A minibinder against a TIGR00725 family protein

The target, a TIGR00725 family protein from an Actinomycetes bacterium, or possibly one domain of it: MNTPPYVAVIGASNATEWELASAERVGQLLAEAGYVLVCGGLGGVMDAAARGSAAGGGISIGILPDNERDSASRHLTVAIATGFGEARNVIVARSADAVIAVGGDAVTQLRRLLPQMS

The starting binder, 81 residues long: MKLKKKKKKFKKFIKKVRKKFGKKSIKVFDEESGNIVDDTENFIPPNFTDEELEKLLNILDEFPGEDITLYLKPRRVKKHQ

The site centred on a target strand, A98 to V102, with which the binder's second strand paired through backbone hydrogen bonds. On one side, the binder's second helix lay against target R25, L29, L30, A33 and Y35. On the other, its first strand met target L110 and L114, and the following loop reached R94. All structures and binding effects here were computed, so they are presumably sensible estimates but not measurements. Each step applied replacements to the incumbent, the best binder so far.

The first step, N to E at position 35 and L to V at position 72, came out behind in the prediction. Binder position 35 had no lasting contact either way, and strand position 72 went from grazing target A98 to grazing D97. These contacts did not explain the loss.

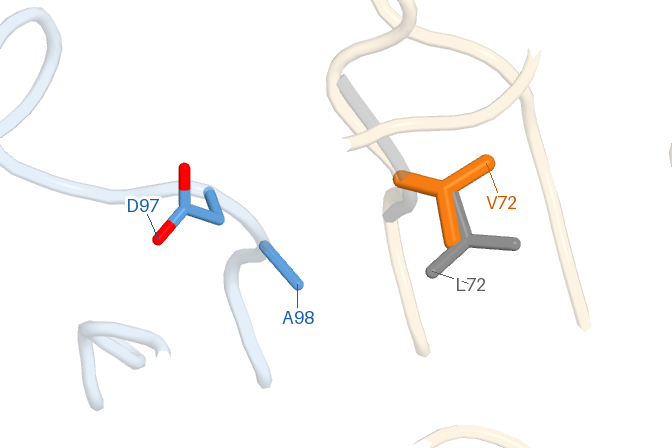
L to V at position 72, with the old side chain gray, the new one orange, and target D97 and A98 blue. Throughout, dashed lines are the polar contacts of just the one model drawn; a bond that most other predictions lack is treated as absent in the text.

K to E at position 24 with K to I at position 73 was inferior by the score. Binder position 24 stayed out of the interface. Binder K73 had hydrogen bonded to the backbone of target A93, A96 and D97, and isoleucine traded those bonds for nonpolar contact with V99 and L114.

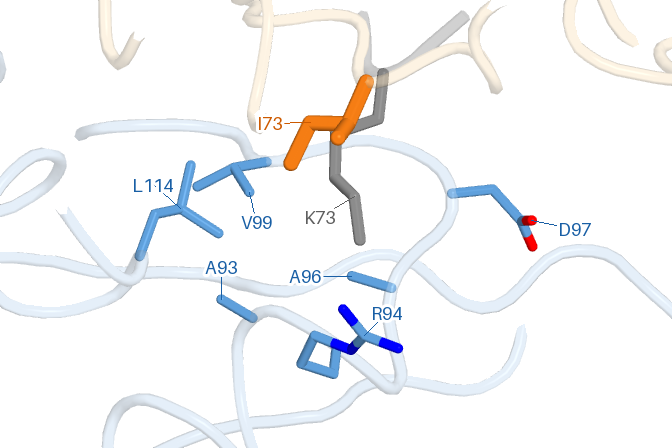
K to I at position 73, near target A93, A96, D97, V99 and L114.

T to P at position 40 and Y to F at position 71 came out about level with the incumbent, which stayed. Binder position 40 made no consistent contact. Without its hydroxyl, the ring at 71 kept target L110 and exchanged A101 for V99, A106 and V107, while the backbone bond to V99 held.

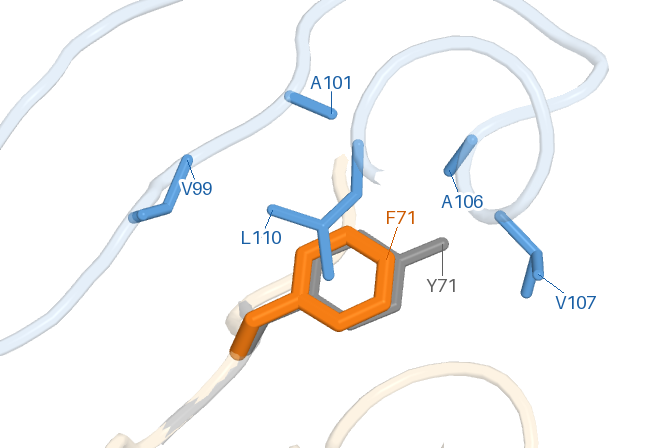
Y to F at position 71, among target V99, A101, A106, V107 and L110.

Replacing E with Q at both positions 31 and 62 put the design behind in the prediction. The binder lost its salt bridges to target R94 and R25, respectively. Both glutamines still touched those arginines, Q62 through a hydrogen bond, suggesting that charge mattered at one site or both.

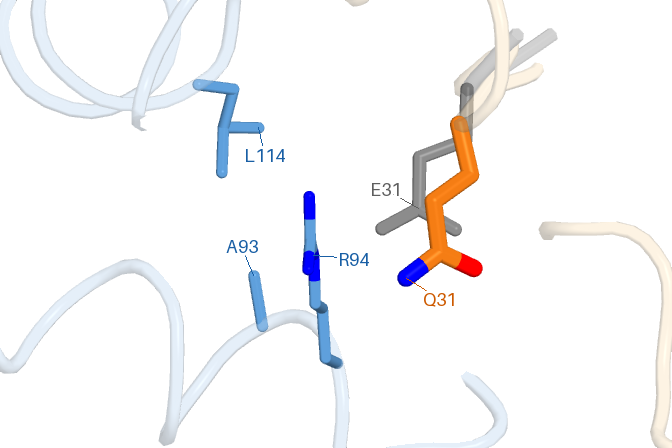
E to Q at position 31, beside target A93, R94 and L114.

N to E at position 35 with Y to F at position 71 roughly tied and was not kept. Binder F71 made the same nonpolar contacts as before, and this time E35 formed a salt bridge with target R111, to no evident net benefit.

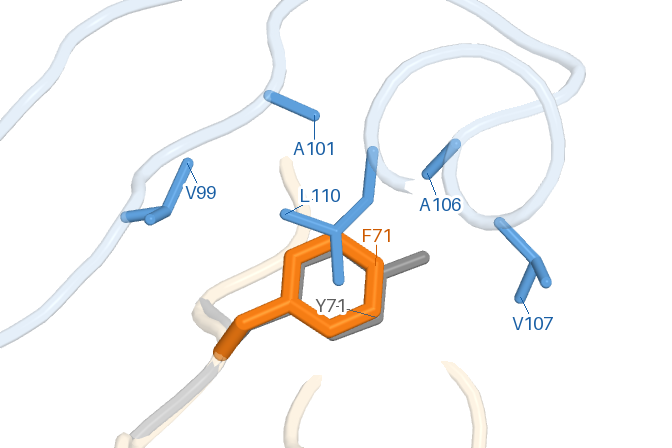
Y to F at position 71, with target V99, A106, V107 and L110.

G to L at position 34 with Y to F at position 71 also scored about even, leaving the incumbent in place. Binder G34 had only brushed target M117, whereas leucine rested against L114. That added nonpolar contact, alongside the familiar F71 packing, brought no clear gain.

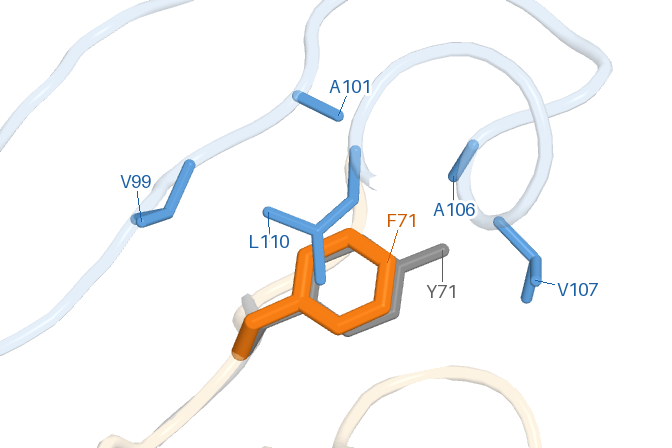
Y to F at position 71, near target A101, A106, V107 and L110.

K to A at position 55 and L to Q at position 56 came out far behind in the prediction. These binder helix residues had leaned on target A33 and Y35, and afterwards the binder could not be placed reliably. Shortening one side chain and making the other polar may have removed an anchor for the helix.

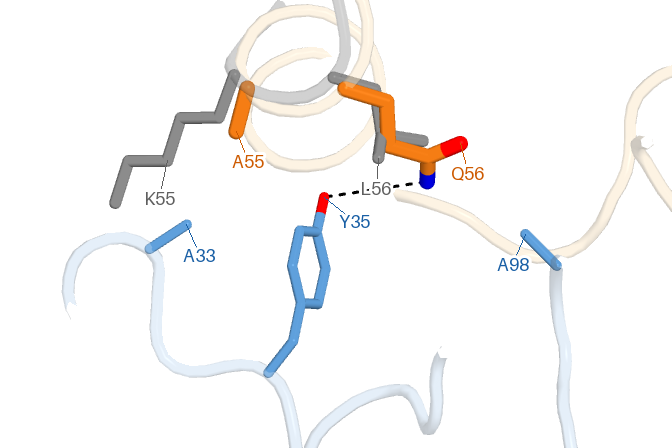
K to A at position 55 and L to Q at position 56, by target A33, Y35 and A98.

L to F at position 57 with K to I at position 73 was superior by the score and became the incumbent. Binder I73 again met target V99 and L114, while position 57 had no steady contact before or after. Binder F29 and N35 also reached target R111, and binder I36 reached V107. Since I73 had earlier appeared in a losing pair, the accompanying replacement probably mattered, perhaps through the binder's own fold.

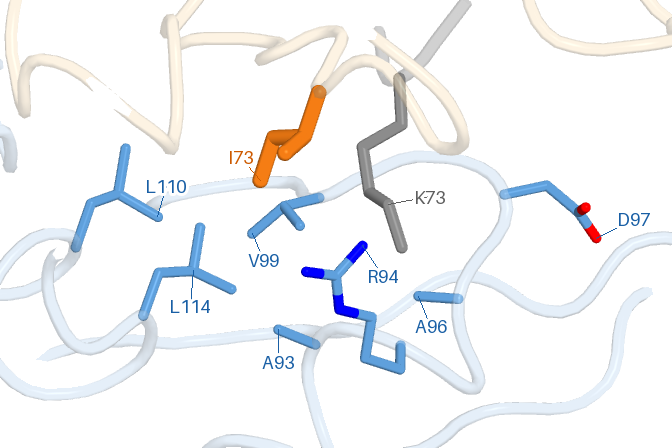
K to I at position 73, with target A93, D97, V99, L110 and L114.

K to H at position 27 and Y to F at position 71 came out ahead, and both were carried forward. In the incumbent, binder K27 had formed a salt bridge with target D105, and binder Y71 had hydrogen bonded to D105 and the A106 backbone. Both new residues instead lay against target V107. Nonpolar cover there may have helped, although F71 had only tied in earlier pairings.

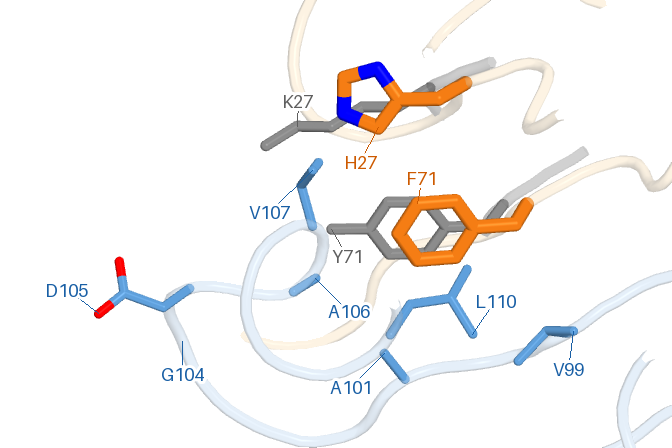
K to H at position 27 and Y to F at position 71, around target D105, A106 and V107.

I to W at position 59 with F to I at position 63 was far inferior by the score. Binder F63 had spanned target S22, R25, V26 and L29, but isoleucine scarcely reached R25. The bulky tryptophan gained target V26 and I100 while losing L30. Moving the aromatic bulk probably spoiled the fit against the target helix.

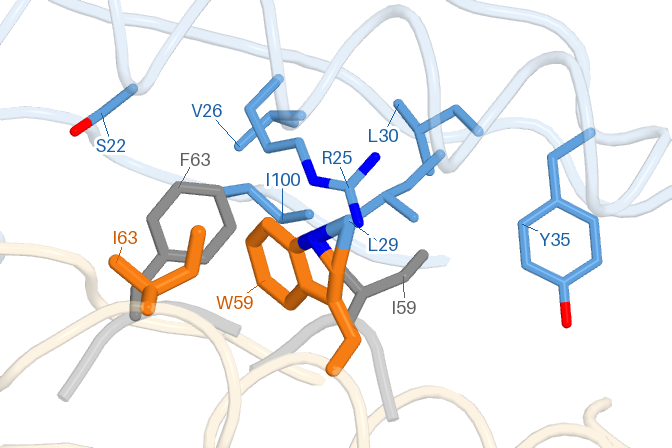
I to W at position 59 and F to I at position 63, along target R25, V26, L29 and L30.

With I to T at position 59 and F to L at position 71, the design fell far behind. The smaller, polar threonine lost target L30, plausibly weakening a hydrophobic patch. Binder L71 lost target V107 but kept V99, A106 and L110. This step alone could not apportion the damage.

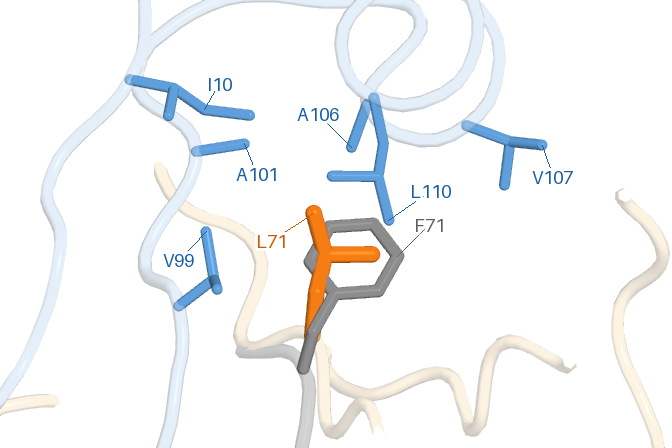
F to L at position 71, among target V99, A106, V107 and L110.

E to R at position 62 and I to L at position 73 left the score about unchanged, and neither was adopted. Binder L73 held target D97 and V99 much as isoleucine had. Binder R62 still touched target L29 but put a positive charge beside R25, so the salt bridge it replaced seemed dispensable.

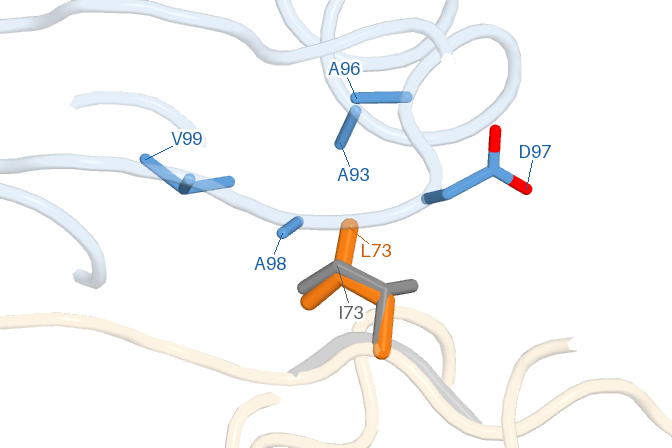
I to L at position 73, beside target A96, D97, A98 and V99.

I to K at position 68 with F to V at position 71 proved far inferior by the score. Binder I68 had covered target V102, whereas lysine only skimmed A101. Binder V71 kept its backbone bond but packed against target L110 alone. The paired strand probably needed more nonpolar support than these side chains offered.

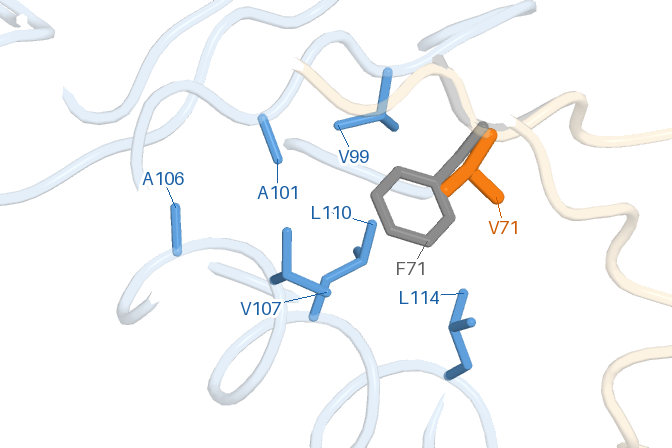
F to V at position 71, with target V99, A106, V107 and L110.

I to K at position 68 with R to H at position 75 came out behind. Contact with target V102 vanished again, although binder H75 gained a hydrogen bond to target D97. The repeated loss cast suspicion on K68, and its smaller size here suggested that V71 had added to the previous one.

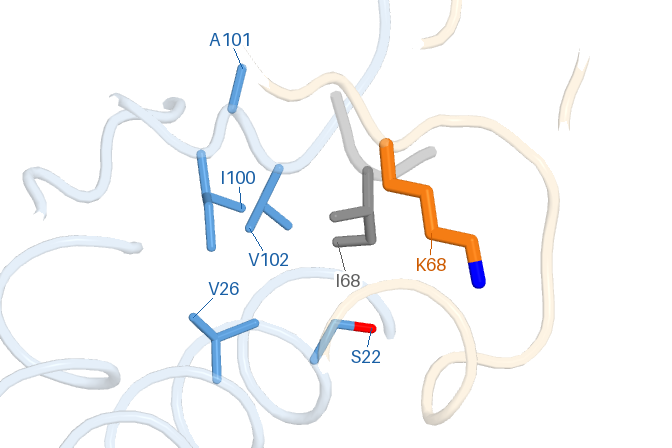
I to K at position 68, near target I100, A101 and V102.

F to I at position 29 and F to L at position 71 came out ahead in the prediction, giving a new incumbent. Binder position 29 gave up target R111 and L114, kept L110 and took up V107, which position 71 released. The two aliphatic side chains may have complemented each other. The result also made T59 the likelier culprit in the earlier pairing with L71.

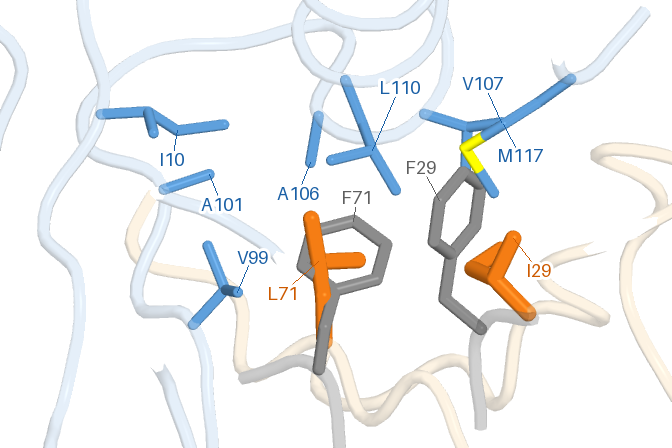
F to I at position 29 and F to L at position 71, among target V99, A106, V107 and L110.

I to V at position 68 with L to F at position 71 was inferior by the score. The shorter valine lost target V102, and binder F71 regained target V107 as binder I29 lost it. Either reduced reach at 68 or competition between 29 and 71 could have been responsible.

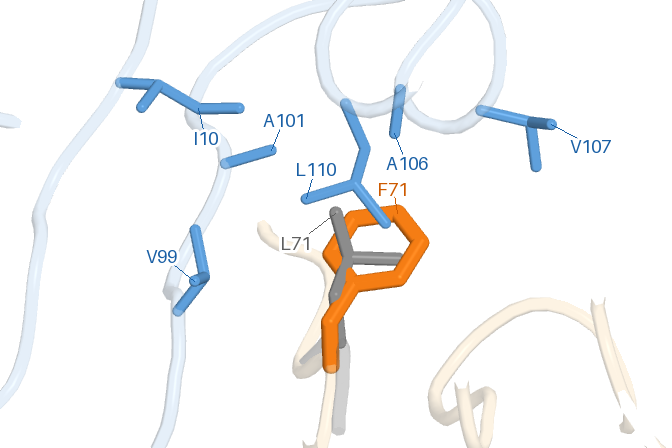
L to F at position 71, beside target V99, A106, V107 and L110.

The best design overall carried H27, I29, F57, L71 and I73, and came out far ahead of the start, with a confidently predicted interface: MKLKKKKKKFKKFIKKVRKKFGKKSIHVIDEESGNIVDDTENFIPPNFTDEELEKLFNILDEFPGEDITLLLIPRRVKKHQ

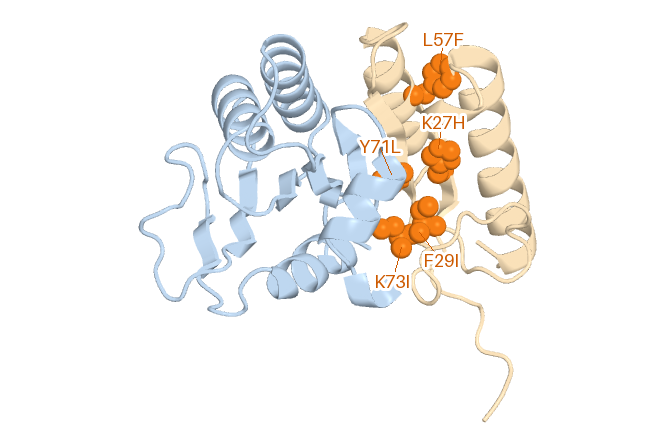
The final complex, with the target pale blue, the binder pale orange and side chains that differ from the start as orange spheres.

The predictions favored a binder whose backbone at positions 67, 69 and 71 paired with target G103, A101 and V99, supported by well-fitted nonpolar side chains. Binder I68 covered target V102, while binder H27, I29 and L71 shared the surface around target A106, V107 and L110. On the other flank, the favored designs kept binder K55 and L56 against target A33 and Y35, and an aliphatic I59 and aromatic F63 against the target helix from S22 to L30. Binder E31 opposite target R94 looked more valuable than the charge at 62.

The predictions disfavored designs with polar residues at binder positions 56 or 59, lysine or valine at 68, valine at 71, or aromatic bulk shifted from 63 to 59. Because the replacements came in pairs, each preference at a single position remained an inference.